# A nanobody against an ATP-dependent DNA ligase

Our target was the ATP-dependent DNA ligase of Kibdelosporangium phytohabitans, possibly just one domain of it: MVHSGSVDRPAFVLHDHRKPRPHFDLRLEEDGVLRSWAVPRGMPEQGENRLAVPVPDHDLDHLTYEDADKSIADIGWWEEHDRTERRMLFTLHGRQGAVRYALIHTGPDWLLRRTRQQP

Our starting nanobody was: QVQLVETGGGLVQAGGSLRLSCAASGRTSNIITMAWFRQAPGTEREFVALIILDIKTYYADSVKGRFVISRDNDKNMAYLQMNSLKSEDTAIYYCGALKAGRFTAVPPPSKIDYWGQGTQVTVSS

Computed backbone of the complex, before any changes:
């Protein structure tokens, strides 16, 4: 057991990444890796849909990673509320509080939406 | 600057328990990870456990199941509960703290941003 008796929650990190062009990377811990999407226009505001492009998984050591071109915009834990083959509803618990989103697979890429109903 | 002060070390019989505390003071808001390392005479400082925020923990294989790291962010404290102590756990235990940066999930000592002075743990048979 990696951690006895304590809550070990699935982590997330939002990276502000400047190469090759400015974008955000949303990374969610699942199954021992960081599942990742590039969000070229940044995280959506209420009711918005933003393109989310799936990118290769990262090792968990990327959770706290920064360099000159990549910084942590937010970090914390996440929880899944609902999942189908096409949609996942989840909440990010970050530095400024909890925000609920949906990732929606509508074609070759995904949409990331900040839901109107928030926790 | 961040200052780290360890307490709770001492002499204990094999099979016993100790709880180490690390108090952080100063500009602590940028500290993402707190960690414990240890060093026995004639050896290099080795990783024991770390905690990222209060959500993810990692342990060296030699202490898994016996040691528990925890953190109280409101009090700027990290703790190491050490159970089922063995003579090989004898060492100086150091608290470390890290900001975000270029490191793996288990950073080498050279990547630790702040160190405490250390506290001696001696396990007698």
């Amino acid at each position: 057991m990696v951690h006895s008796g304590s809550v070990d929650r699935p982590a997330f990190v939002l990276h502000d990444h400047r190469k090759p062009r400015p974008h955000f990377d949303l990374r969610l811990e699942e199954d021992g890796v960081l599942r990742s999407w590039a969000v070229p226009r940044g995280m959506p505001e209420q009711g918005e849909n933003r393109l989310a492009v799936p990118v290769p998984d990262h090792d968990l050591d990327h959770l706290t990673y920064e360099d000159a071109d990549k910084s942590i915009a937010d970090i914390g834990w996440w929880e899944e509320h609902d999942r189908t083959e096409r949609r996942m509803l989840f909440t990010l618990h970050g530095r400024q509080g909890a925000v609920r989103y949906a990732l929606i697979h509508t074609g070759p890429d995904w949409l990331l939406r900040r839901t109107r109903q928030q926790p | 600057q961040v200052q780290l002060v360890e307490t709770g070390g001492g002499l204990v019989q094999a099979g016993g328990s100790l709880r180490l505390s690390c108090a952080a003071s100063g500009r602590t808001s940028n500290i993402i990870t707190m960690a414990w390392f240890r060093q026995a005479p004639g050896t290099e400082r080795e990783f024991v456990a770390l905690i990222i925020l209060d959500i993810k923990t990692y342990y060296a294989d030699s202490v898994k199941g016996r040691f528990v790291i925890s953190r109280d962010n409101d009090k700027n404290m990290a703790y190491l509960q050490m159970n089922s102590l063995k003579s090989e756990d004898t060492a100086i235990y150091y608290c470390g703290a890290l900001k975000a940066g270029r490191f793996t999930a288990v950073p080498p000592p050279s990547k630790i941003d702040y160190w405490g002075q250390g506290t001696q743990v001696t396990v007698s048979s």

The site combined the target's helical residues L60, D61, L63 and T64, its strand residues A11, E29, I72, I75 and W77, and loop residues G5 to P10, Y65 to D67 and G76. Numbering runs sequentially along each chain, without an antibody scheme.

Every structure and binding outcome here came from a prediction model, and none was measured. Each step mutated the best binder so far, which we will call the reference.

## CDR3, CDR2 and the target's helix

We began with A100P in CDR3, where the alanine rested against the target's E66. With this mutation, the reference was predicted to be outperformed as a binder, so P100 was carried forward. Proline kept E66 and also reached the target's I72. The binder's I32 gained the target's I75, while its F103 eased away from T64. The ring probably filled more space and may have stiffened the loop.

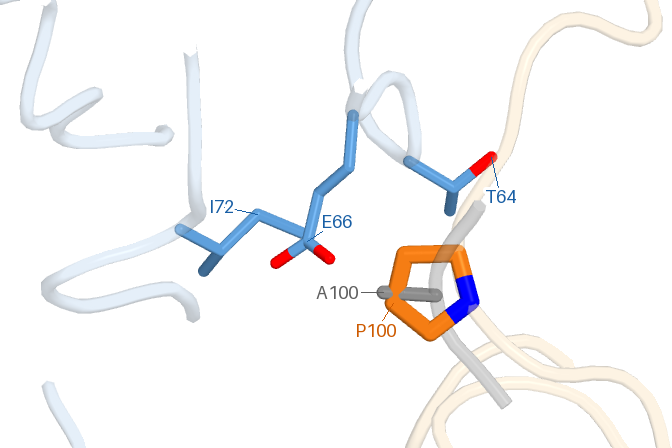
A100P beside T64, E66 and I72, with the old side chain gray, the new one orange and the target's residues blue. These views use one predicted model apiece and draw its polar contacts as dashes; the text follows the consensus of the predictions, so the two can differ.

Next came I52N in CDR2, where isoleucine lay against the target's L63 and T64, with P100M, replacing the proline against E66 and I72. The target was expected to find this a far looser partner, and the reference stayed. No reliable bound arrangement emerged. Either a polar amide at a nonpolar contact or the loss of proline's rigidity could have been responsible.

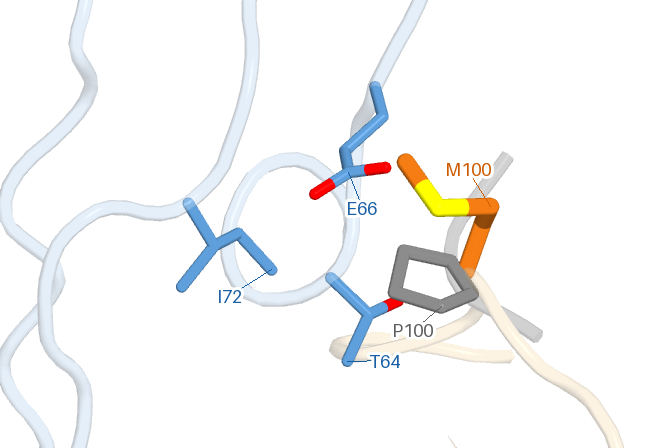
P100M laid onto the earlier design's pose, near the target's T64, E66 and I72.

The following step paired F103Y and A105L in CDR3. The phenylalanine had only brushed the target's D61 and T64, and the alanine D61. With both mutations in place, the modelled nanobody plausibly bound better, and it became the reference. Tyrosine remained peripheral, but leucine settled against the target's L60 and D61, with a backbone hydrogen bond to D61. The binder's R102 also gained a salt bridge to D67. Covering the hydrophobic L60 seemed a likely benefit, though this step could not separate the mutations.

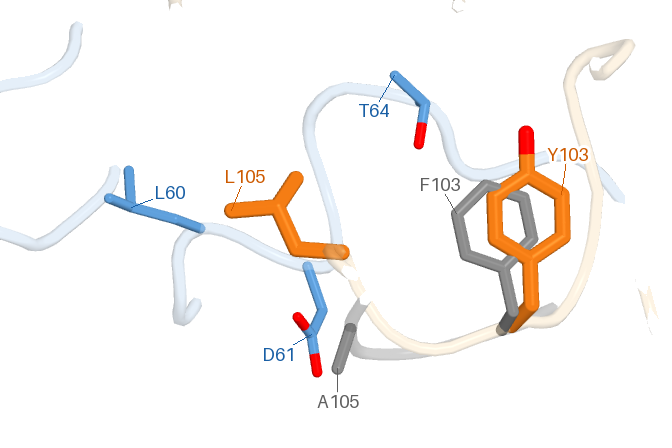
A105L and F103Y with the target's L60, D61 and T64.

## CDR2, CDR3 and the target's strands and loops

Then came L53F and Y58L in CDR2, where leucine leaned on the target's I75 and tyrosine grazed L60. The short version of the prediction was likely worse binding, so neither was kept. F53 still met I75, and L58 made no lasting contact. These small differences did not explain the decline.

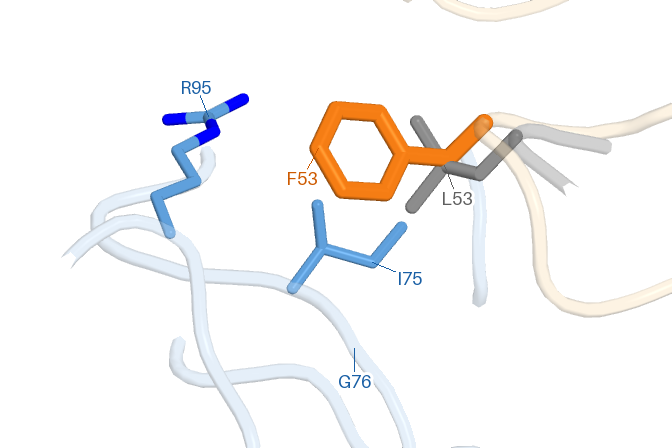
L53F with the target's I75, G76 and R95.

I55K changed a CDR2 residue that nestled against the target's A11, G76 and W77 and shared a backbone hydrogen bond with R9. The reference was predicted to remain by far the better binder. The variant could not be placed with confidence. Since this mutation came alone, we can infer that this nonpolar patch was a poor home for a charged side chain.

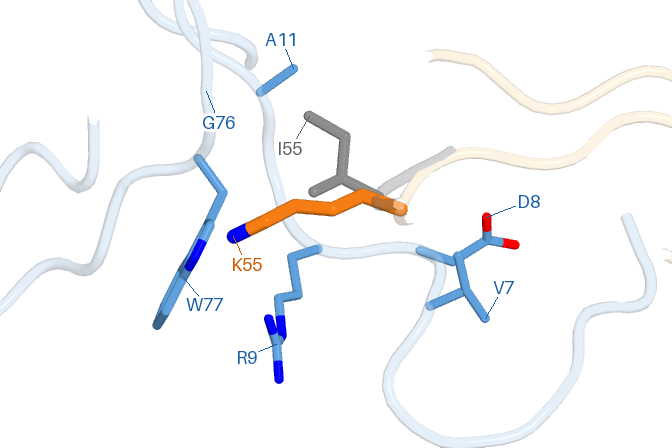
I55K laid onto the earlier design's pose, among the target's R9, A11, G76 and W77.

I52E arrived with R102F. The isoleucine then touched the target's T64, while the CDR3 arginine lay along Y65 and formed a salt bridge with D67. Engineered this way, the nanobody was computed to be a much looser partner and was set aside. It found no dependable position on the target. Burying a carboxylate and removing a salt bridge were both possible costs.

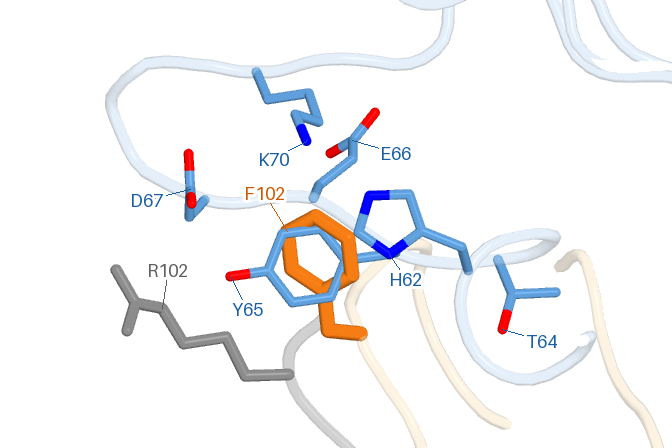
R102F laid onto the earlier design's pose, near the target's Y65, E66 and D67.

Next were K56G and G101R. The CDR2 lysine touched the target's A11 and paired with the charge of E29, while the CDR3 glycine made backbone hydrogen bonds with T64 and E66. With these in place, predicted binding was far worse, and the reference held. The complex was too uncertain to read contacts from. Losing the lysine's charge may have mattered, as might crowding the backbone with arginine.

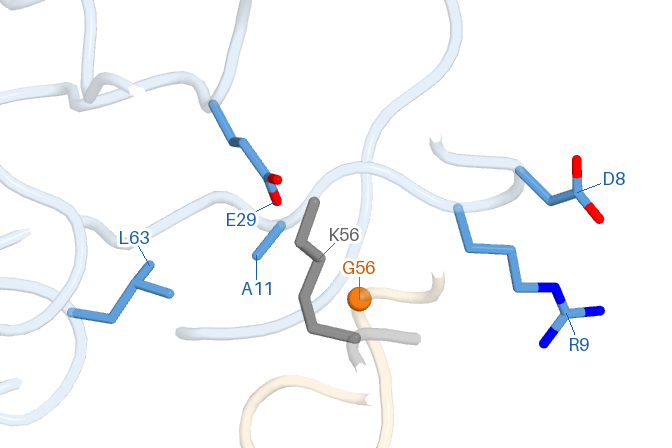
K56G with the target's D8, R9, A11, E29 and L63.

## CDR1, CDR2 and the target's N-terminal loop

T33S in CDR1 came with Y58F in CDR2. The old residues only skimmed the target, at T64 and L60 respectively. In short, the model pointed to better binding, and both entered the reference. Serine still skimmed T64, and phenylalanine had no consistent contact. Elsewhere, the binder's K56 gained a hydrogen bond to the target's R9 backbone and its Y103 settled against T64, while its T57 lost a hydrogen bond to D8. The benefit may have been indirect, since the mutated residues' own contacts did not account for it.

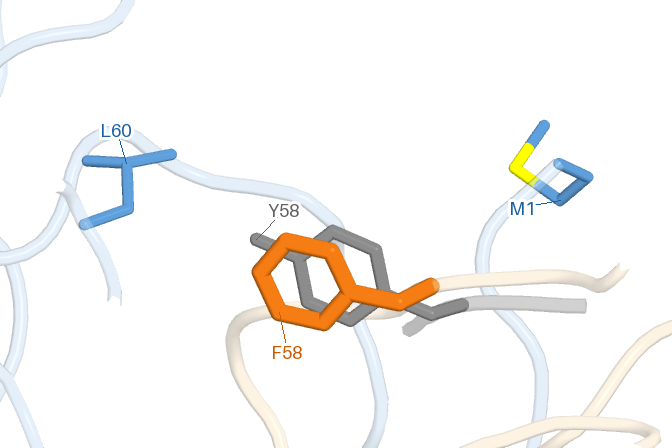
Y58F with the target's M1 and L60.

I32V and D54N followed. The CDR1 isoleucine spanned the target's T64 and I75, and the CDR2 aspartate lightly touched G5, S6 and V7. The reference was predicted to be roughly matched as a binder, and it stayed. Valine kept T64 but lost I75, and asparagine grazed only V7, suggesting that the lost contacts contributed little.

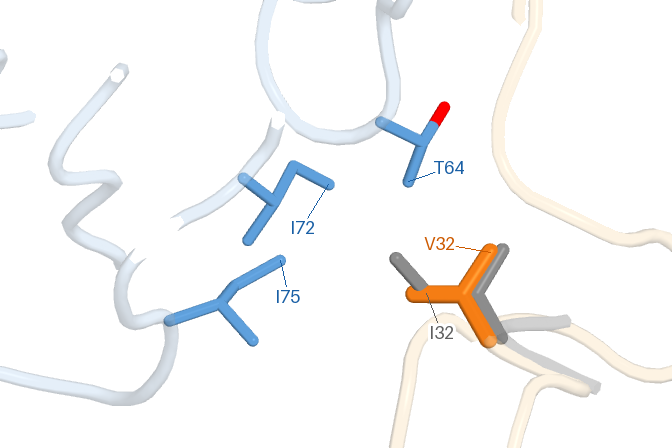
I32V with the target's T64, I72 and I75.

Now consider K56D with T104E. By then the lysine formed salt bridges with the target's D8 and E29, besides its bond to R9, and the CDR3 threonine rested on D61. The target was expected to find this variant a far looser partner, so it was dropped. No trustworthy complex emerged. Both mutations put negative charge beside acidic target residues, making repulsion a reasonable explanation at either position.

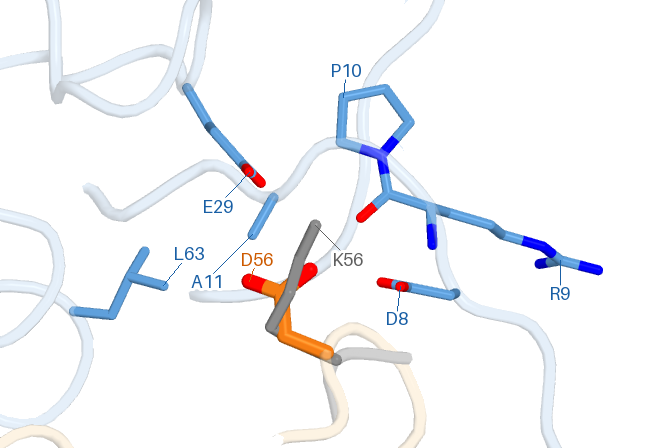
K56D laid onto the earlier design's pose, near the target's D8, R9 and E29.

## Around the target's L60 and T64, and the rim

L105I altered the CDR3 leucine that covered the target's L60 and D61. With isoleucine in place, the modelled nanobody plausibly bound about the same, and leucine was retained. The binder shifted, but I105 preserved both contacts and the backbone hydrogen bond to D61. Apparently either branching pattern could supply the nonpolar bulk.

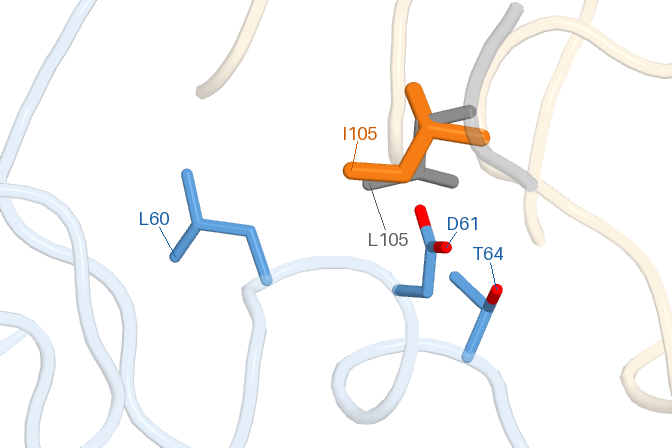
L105I with the target's L60, D61 and T64.

I32M returned to the CDR1 residue lying against the target's T64 and I75. The short version was a prediction of worse binding, and isoleucine stayed. Methionine reached the same residues, but the binder's I52 lost the target's L63 and its Y103 lost T64. Each loss had also appeared in a neutral step, so the contacts offered no clear explanation.

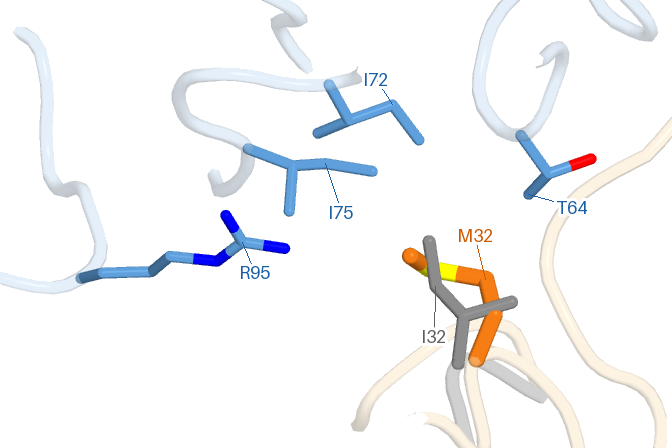
I32M with the target's T64, I72, I75 and R95.

G101S and L105N then changed two CDR3 residues, the glycine bonded to the target's T64 and E66 backbone and the leucine over L60 and D61. The reference was computed to remain much the better binder. Serine kept the backbone bonds. Asparagine traded leucine's contacts for hydrogen bonds to T64 and the L60 backbone, which perhaps could not repay the lost hydrophobic contact, although serine may have shared the blame.

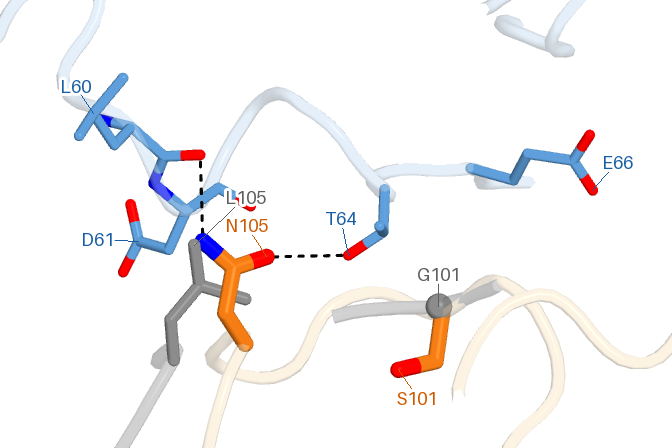
L105N and G101S with the target's L60, D61, T64 and E66.

L105A, on its own, restored the starting residue where leucine met the target's L60 and D61. This was predicted to give the target a far looser partner, so leucine stayed. Alanine retained the D61 contact and backbone bond but no longer reached L60. That was our clearest evidence that covering L60 probably mattered.

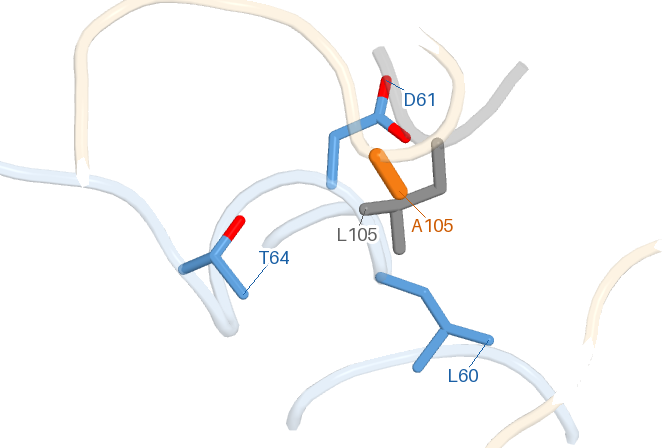
L105A with the target's L60, D61 and T64.

G101Y came with Y103E, both in CDR3. The glycine bonded to the target's T64 and E66 backbone, and the tyrosine leaned on T64. With these in place, the modelled binder plausibly bound worse, and neither was adopted. Y101 lay against T64 and kept that bond but lost the one to E66, while E103 merely brushed D61. Disturbed backbone pairing or an acid near D61 could each have contributed.

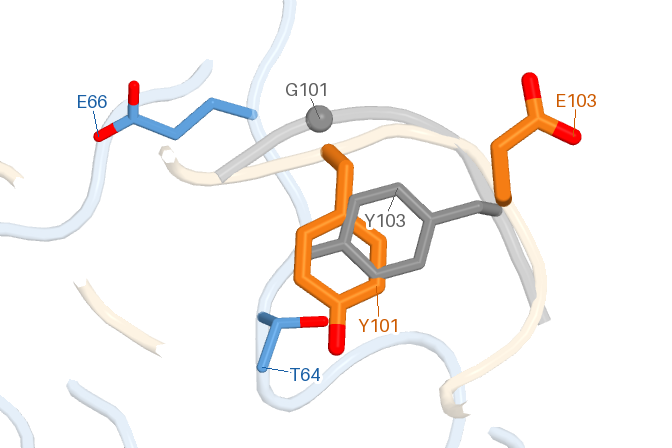
G101Y and Y103E with the target's T64 and E66.

D54H replaced the CDR2 aspartate that grazed the target's G5, S6 and V7. In brief, predicted binding was likely unchanged, and the reference stood. Histidine made no steady contact, which, alongside the earlier asparagine, suggested a tolerant position at the rim.

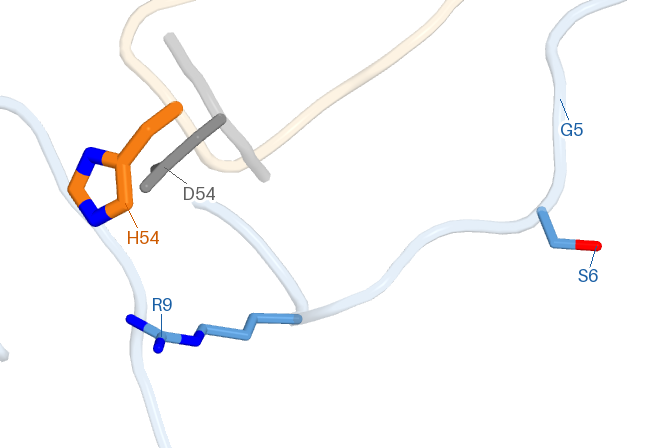
D54H with the target's G5, S6 and R9.

## The whole interface

The best design carried T33S, Y58F, A100P, F103Y and A105L. It was predicted to bind far better than the start, with a confidently modelled interface.

Its sequence was: QVQLVETGGGLVQAGGSLRLSCAASGRTSNIISMAWFRQAPGTEREFVALIILDIKTFYADSVKGRFVISRDNDKNMAYLQMNSLKSEDTAIYYCGALKPGRYTLVPPPSKIDYWGQGTQVTVSS

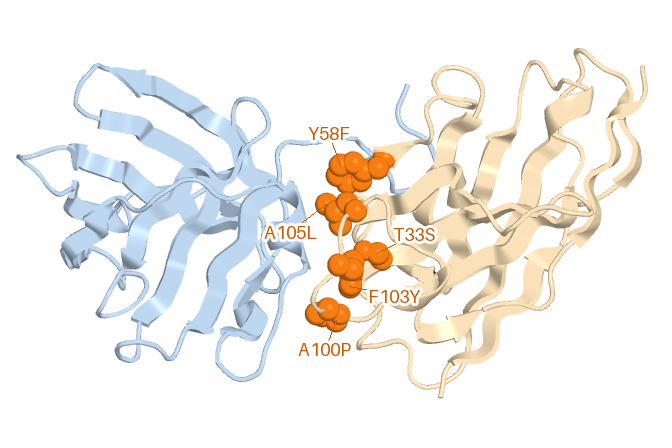
The final complex, with the target pale blue, the binder pale orange and side chains that differ from the start as orange spheres.

So what did this target want? In CDR3, the predictions favored proline at 100 against the target's E66 and I72, glycine at 101 pairing with the T64 and E66 backbone, and leucine or isoleucine at 105 covering L60. In CDR2, they favored hydrophobic I55 against the target's A11, G76 and W77. They also supported nonpolar I52 by the helix and positive K56 by D8 and E29, although those positions were only tested in paired mutations. In CDR1, isoleucine at 32 fared better than methionine, and valine appeared tolerated.

The predictions argued most directly against lysine at binder position 55 and alanine at 105. Less directly, they discouraged polar side chains at 52 and 105, bulk at 101, and new negative charges facing the target's acidic D8, E29 and D61.